Target, a DUF4176 domain-containing protein from Lachnospiraceae: MNDNYLKLGSVFMQKTPNTMPLMVVGYLPVHPDTEEMYDYLVVLYPQGWISENSLLMIDHEEVGEVLFGGYFDEKTDEVMSKIQALE

Starting nanobody, numbered sequentially along the chain: QVQLVESGGGLVQAGGSLRLSCAASGSIPSVNVMGWYRQAPGKQRELVAAIFNGGLEIYADSVKGRFTISRDNAKNTVYLQMNSLKPGDTAVYYCNLLDMEGYKLKGYWGQGTQVTVSS

This is the structural model for those sequences.
Amino acid sequence: MNDNYLKLGSVFMQKTPNTMPLMVVGYLPVHPDTEEMYDYLVVLYPQGWISENSLLMIDHEEVGEVLFGGYFDEKTDEVMSKIQALE
Amino acid sequence: QVQLVESGGGLVQAGGSLRLSCAASGSIPSVNVMGWYRQAPGKQRELVAAIFNGGLEIYADSVKGRFTISRDNAKNTVYLQMNSLKPGDTAVYYCNLLDMEGYKLKGYWGQGTQVTVSS
Repeated sequence: MNDNYLKLGSVFMQKTPNTMPLMVVGYLPVHPDTEEMYDYLVVLYPQGWISENSLLMIDHEEVGEVLFGGYFDEKTDEVMSKIQALE
Repeated sequence: QVQLVESGGGLVQAGGSLRLSCAASGSIPSVNVMGWYRQAPGKQRELVAAIFNGGLEIYADSVKGRFTISRDNAKNTVYLQMNSLKPGDTAVYYCNLLDMEGYKLKGYWGQGTQVTVSS
């Protein structure tokens, strides 16, 4: 995992499609049908979550322009280290 | 797959009005966002307006109060009512549908319709 792993609440543009911003709401989601693991659970900004169909799963390689870095403190660093150890 | 067909573009005098329509066909996702983007020569494509299934409407600052987006979910059609048109609104207008099913975002684009506003 690189040092620029997005924080919770980060808002960014996906590389493709590059149409509306996404917001990070979780880490290491597992697709219920394929069992594939992704880096981020995201929702469209500004609508956010309405139902399970609002949830999207993407990998860090798909992250384009970052519009807003999320909240962080010492707990963020601890979580990032644990995520890195699992990958 | 989703196909999008735009209509309603044309030449209009400043201060005039146009109504764009975009009909979606094919395998239309139940959860989607439809919207309009525009691109003038030499400029990047920009969001004009978007509308979510739940009715949330988003507008670019440059069009607020002049443009109104709406959708007819039964017809899978989105409309853009453009009033008080200015020469700066001249662009190719593209319809977009964002498919959110399956935890992956996939975008579909129409071919575009030209809007030309003369002074």

Nothing was tested at the bench, and all structures and effects on binding were computed.

## Mutant 1

With binder Leu56 to Ile and Leu105 to Tyr, predicted affinity fell sharply. Leu56 in CDR2 had rested against target Gln47, and Leu105 in CDR3 against target Pro17, Leu44 and Leu56. Tyrosine may have crowded that nonpolar patch, but the mutant could not be placed reliably, and neither replacement was isolated.

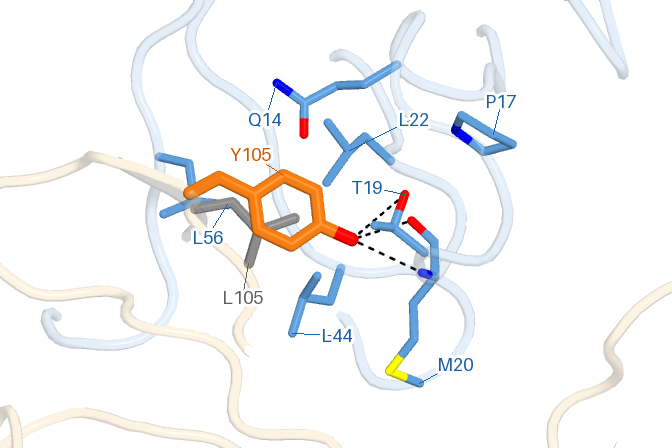
Leu105 to Tyr near target Pro17, Leu44 and Leu56, with the old side chain gray, the new one orange and target residues blue. Only one of the repeated predictions is pictured each time, with dashes for its possible hydrogen bonds; a bond that most other predictions lack is treated as absent in the text.

## Mutant 2

The binder carrying Phe52 to Asn and Leu105 to Lys lost much of its predicted affinity. Phe52 in CDR2 had lain against target Met20, Leu44 and Gln47. No dependable complex emerged, possibly because both replacements put polar groups where hydrocarbon had covered target Leu44.

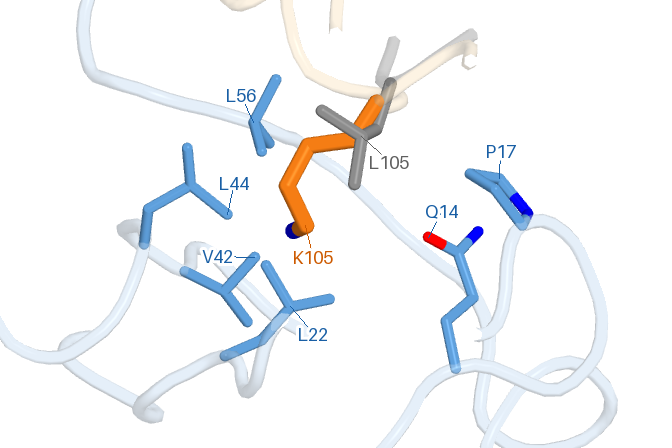
Leu105 to Lys, overlaid on the earlier pose, near target Pro17, Leu44 and Leu56.

## Mutant 3

Binder Phe52 to Ile with Tyr103 to Ala was predicted to bind far more weakly. Tyr103 in CDR3 had contacted target His31, Pro32, Leu55 and Met57, and formed a backbone-to-backbone hydrogen bond with Met57. The binding mode became uncertain; removing both aromatic rings probably sacrificed considerable packing.

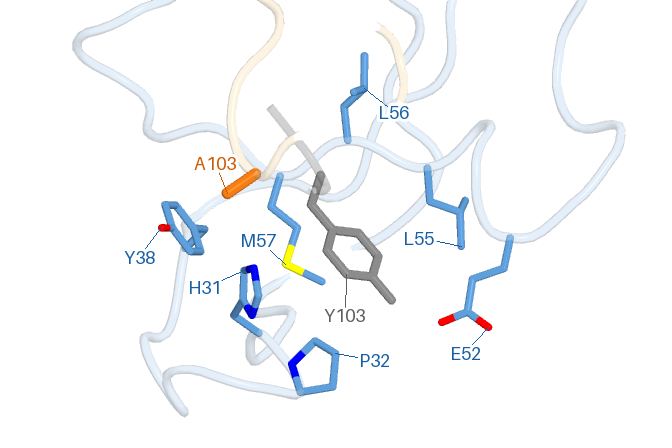
Tyr103 to Ala, overlaid on the earlier pose, near target His31, Pro32, Leu55 and Met57.

## Mutant 4

For binder Lys106 to Arg, the computed consequence for complex formation was negligible. This CDR3 lysine had made no persistent contact, and arginine only grazed target Pro17, while binder Tyr103 added a contact with target Leu56. The starting sequence remained the working design.

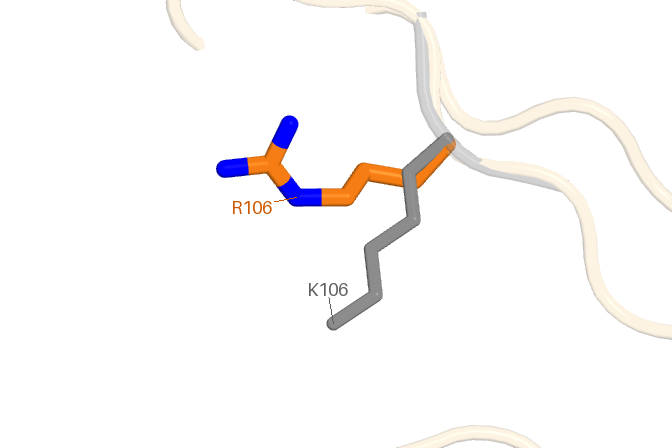
Lys106 to Arg, with no target residue near enough to draw.

## Mutant 5

Introducing Phe52 to Tyr and Gly102 to Ala left the nanobody a weaker predicted binder. Gly102 in CDR3 had only brushed target His31. A hydroxyl near target Met20 and Leu44, or a methyl restricting the loop, could have been responsible, but the modelled complex was too uncertain to tell.

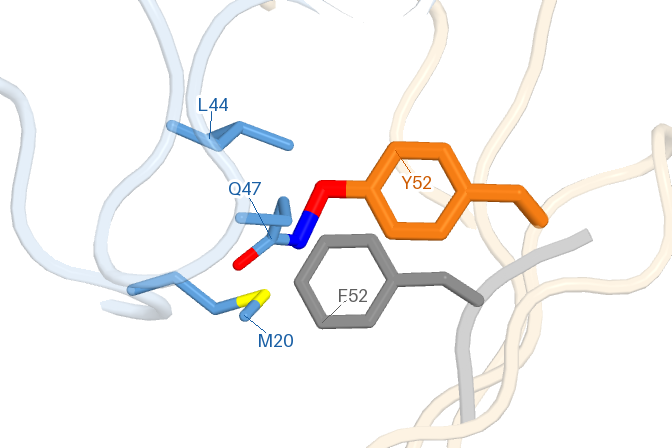
Phe52 to Tyr beside target Met20, Leu44 and Gln47.

## Mutant 6

Predicted affinity for binder Lys104 to Leu with Leu105 to Tyr dropped steeply. Lys104 in CDR3 had packed against target Tyr38, hydrogen-bonded to the Met57 backbone and formed a salt bridge with Glu62. Leucine lacks that charge, although Tyr105, shared with mutant 1, may also have contributed. No reliable arrangement was obtained.

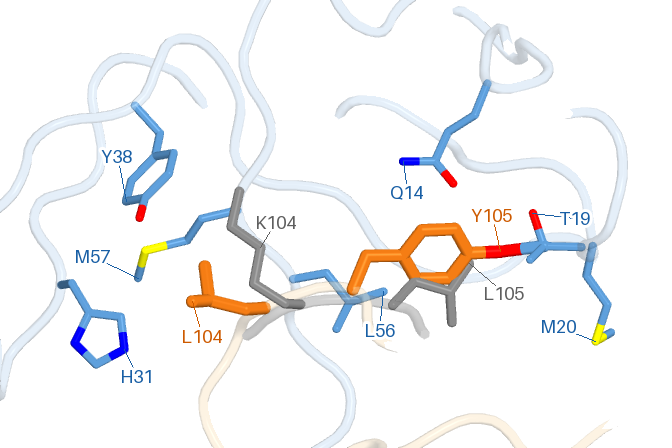
Lys104 to Leu and Leu105 to Tyr near target Tyr38, Leu56 and Met57.

## Mutant 7

The binder with Leu98 to Tyr and Lys104 to Arg roughly kept its predicted affinity. Tyr98 in CDR3 preserved leucine's packing against target Thr19 and Met20 and added a hydrogen bond to the Asn18 backbone. Arg104 retained the bonds to target Met57 and Glu62 but lost Tyr38. Gains and losses may have cancelled, and neither replacement was kept.

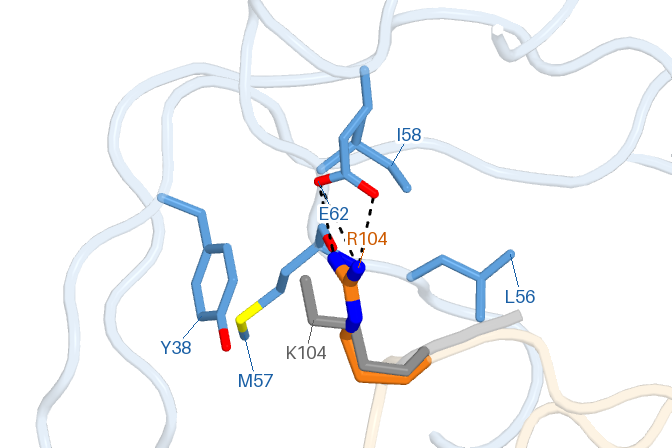
Lys104 to Arg beside target Tyr38, Met57 and Glu62.

## Mutant 8

Binder Gly107 to Ala was predicted to bind more strongly. Glycine at this CDR3 position had scarcely reached target Pro17, whereas alanine packed against it. The methyl probably filled a small gap beside the nonpolar ring and may have steadied the loop. This mutant became the working design.

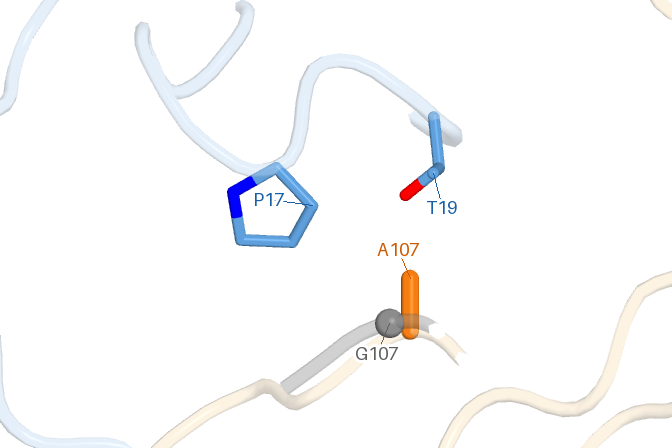
Gly107 to Ala beside target Pro17 and Thr19.

## Mutant 9

For binder Ile58 to Val with Leu98 to Arg, the modelled consequence was a large loss of binding. Ile58 in CDR2 had contacted target Pro46, and Leu98 target Thr19 and Met20. The mutant had no trustworthy placement; burying arginine's charge against methionine was one plausible cost.

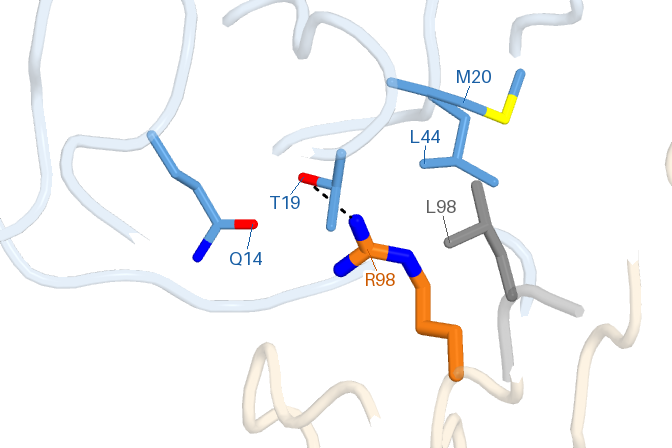
Leu98 to Arg near target Thr19, Met20 and Leu44.

## Mutant 10

Introducing Ile58 to Val and Gly102 to Asn made the nanobody a stronger predicted binder. Valine still packed against target Pro46, and asparagine hydrogen-bonded to target His31, although the salt bridge from binder Lys104 to target Glu62 disappeared. The new bond offered a plausible, unproven explanation. Both replacements entered the working design, and valine's tolerance here implicated Arg98 in mutant 9.

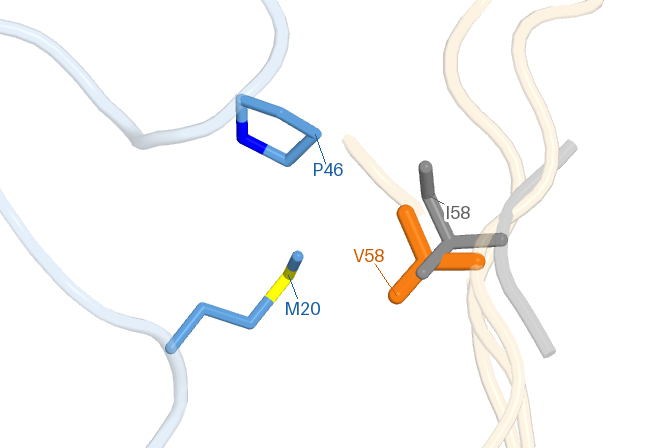
Ile58 to Val near target Met20 and Pro46.

## Mutant 11

Predicted affinity for binder Met100 to Ala went down. This CDR3 methionine had packed against target Leu44 and Leu56, which alanine hardly reached. Binder Asn102 also lost its bond to target His31, and Tyr103 its hydrogen bond and packing with target Glu52, suggesting that methionine supported the neighbouring loop in this background.

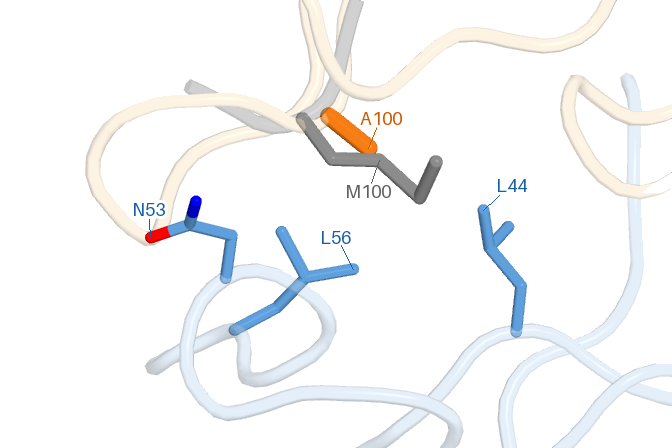
Met100 to Ala near target Leu44, Asn53 and Leu56.

## Mutant 12

The binder with Asn53 to Ser in CDR2 and Asp99 to Gln in CDR3 gained predicted affinity. Neither position held a lasting target contact before or after, so the effect was presumably indirect. Binder Val31 gained target Ile50, Met100 exchanged target Leu44 for Asn53, and Lys104 recovered its salt bridge. Both replacements joined the working design.

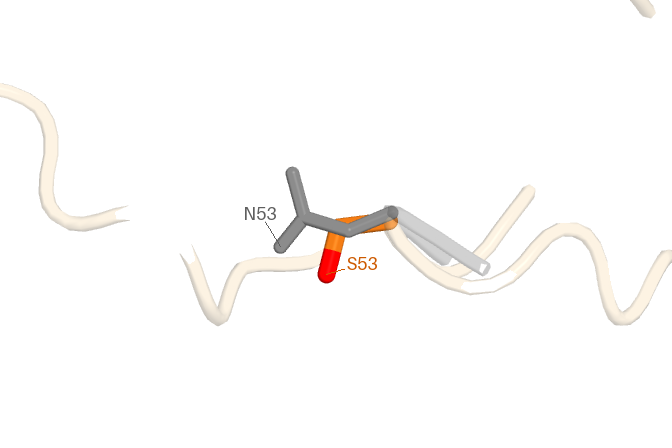
Asn53 to Ser, with no target residue near enough to draw.

## Mutant 13

Binder Asn102 to Leu was predicted to bind far more weakly. The hydrogen bond to target His31 gave way to a glancing contact. Since glycine had been tolerated here, the penalty probably reflected an ill-suited nonpolar side chain as well as the missing bond.

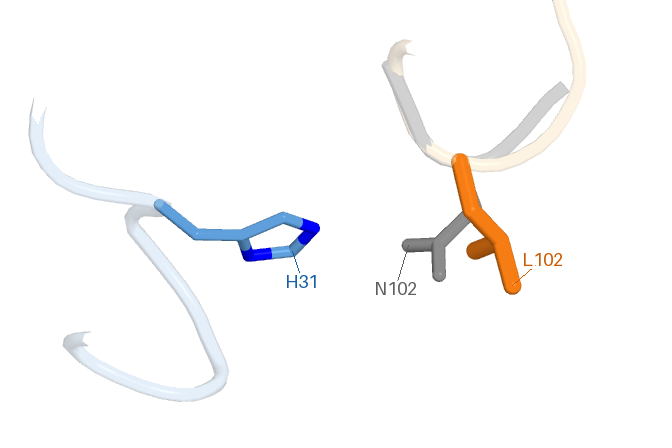
Asn102 to Leu beside target His31.

## Mutant 14

For binder Pro29 to Ala with Glu57 to Pro, the computed effect on binding was minimal. Position 29 in CDR1 lost a marginal contact with target Asn53, while position 57 in CDR2 stayed off the interface. Binder Leu56 slipped from target Pro46 without evident net cost. The working design was unchanged.

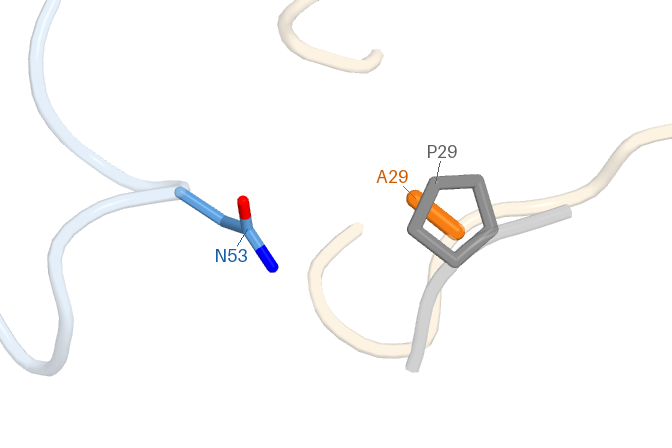
Pro29 to Ala near target Asn53.

## Mutant 15

Introducing Val58 to Leu and Lys104 to Leu left a much weaker predicted binder. Binder Leu58 still met target Pro46, but Leu104 lost lysine's interactions with target Tyr38 and Glu62 and its bond to the Met57 backbone. These losses seemed the likelier cause, though binder Phe52 also left target Leu44, and binder Leu56 left target Pro46.

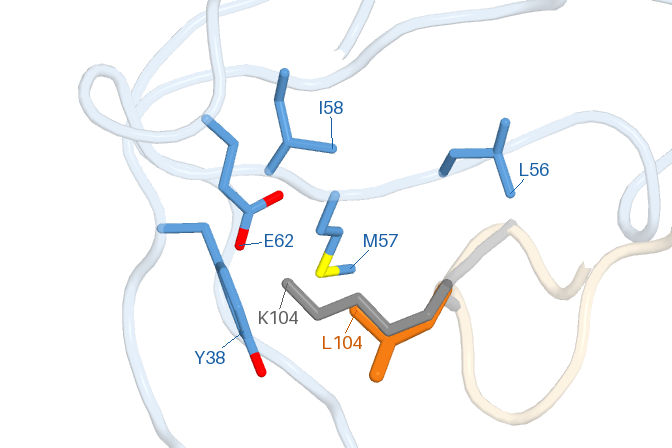
Lys104 to Leu near target Tyr38, Met57 and Glu62.

## Mutant 16

With binder Leu98 to Asn and Met100 to Gln, predicted affinity fell markedly. Gln100 kept methionine's contacts and added a hydrogen bond to the target Leu55 backbone, but Asn98 no longer held target Thr19 or Met20. Binder Tyr37 shifted from target Thr19 to Asn18, and Leu105 left target Pro17. Lost packing along this target loop probably outweighed the new bond.

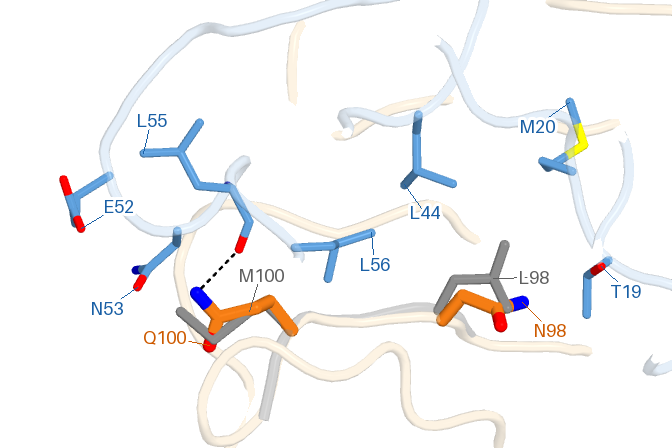
Leu98 to Asn and Met100 to Gln near target Thr19, Met20, Leu55 and Leu56.

## Mutant 17

The binder with Met100 to Leu and Asn102 to Leu lost much of its predicted affinity. Leu100 kept target Leu56 and traded target Asn53 for Ser54. Leu102 merely skimmed target His31 and Asp33, without the hydrogen bond. Given mutant 13, that replacement alone could have accounted for the loss.

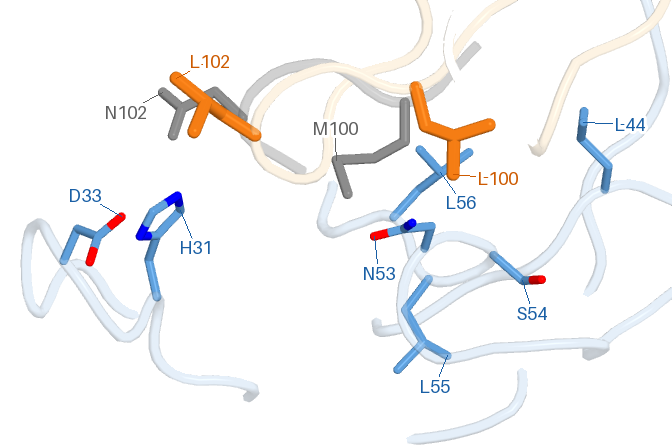
Met100 to Leu and Asn102 to Leu near target His31, Asp33, Ser54 and Leu56.

## Mutant 18

Binder Met100 to Ala, now in the background containing Ser53 and Gln99, was predicted to bind about as well as the working design. Packing against target Asn53 and Leu56 faded, while binder Asn102 gained packing against target His31. Unlike in mutant 11, methionine had already left target Leu44, which may have made it dispensable. The replacement was not kept.

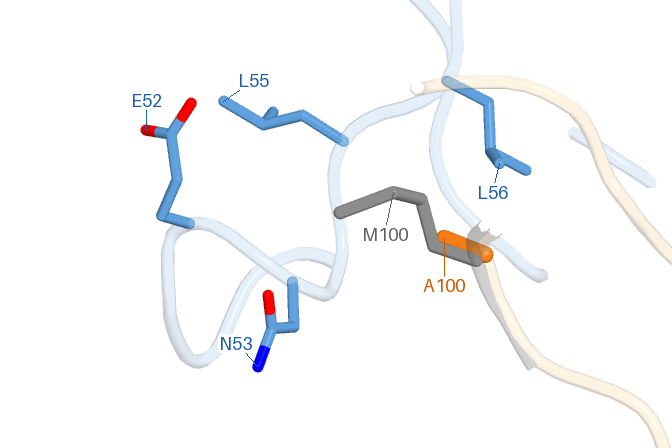
Met100 to Ala near target Asn53, Leu55 and Leu56.

## Final design and target preferences

The best design was mutant 12, carrying Asn53 to Ser, Ile58 to Val, Asp99 to Gln, Gly102 to Asn and Gly107 to Ala. It had a confidently modelled interface and was predicted to bind far better than the starting nanobody.

Final sequence: QVQLVESGGGLVQAGGSLRLSCAASGSIPSVNVMGWYRQAPGKQRELVAAIFSGGLEVYADSVKGRFTISRDNAKNTVYLQMNSLKPGDTAVYYCNLLQMENYKLKAYWGQGTQVTVSS

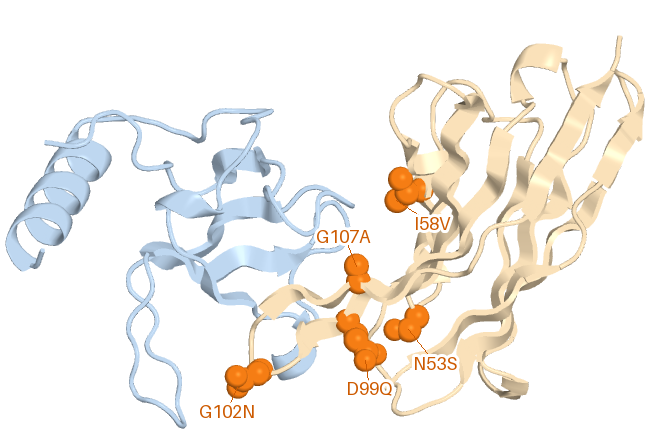
The final complex, with the target pale blue, the binder pale orange and side chains differing from the start as orange spheres.

The predictions favored nonpolar coverage of the target's Pro17, Thr19, Met20, Leu44, Pro46 and Leu56. The binder supplied this through Phe52, Val58, Leu98, Leu105 and Ala107, supported by framework Tyr37 and Trp109. Alanine at 107 was the only replacement shown to help on its own. Tyrosine appeared acceptable at 98, whereas mutants with arginine or asparagine there fared badly.

Beside this patch, the predictions favored an aromatic Tyr103 reaching target His31, Pro32, Glu52 and Met57, a small polar Asn102 facing target His31, and a long, positively charged residue at 104 near target Met57 and Glu62. The need for methionine at binder position 100 depended on the background.

The clearest replacement to avoid was leucine at binder position 102. Leucine at 104 and the replacements tried at 52, 103 and 105 also accompanied predicted losses, although each was examined only alongside another change.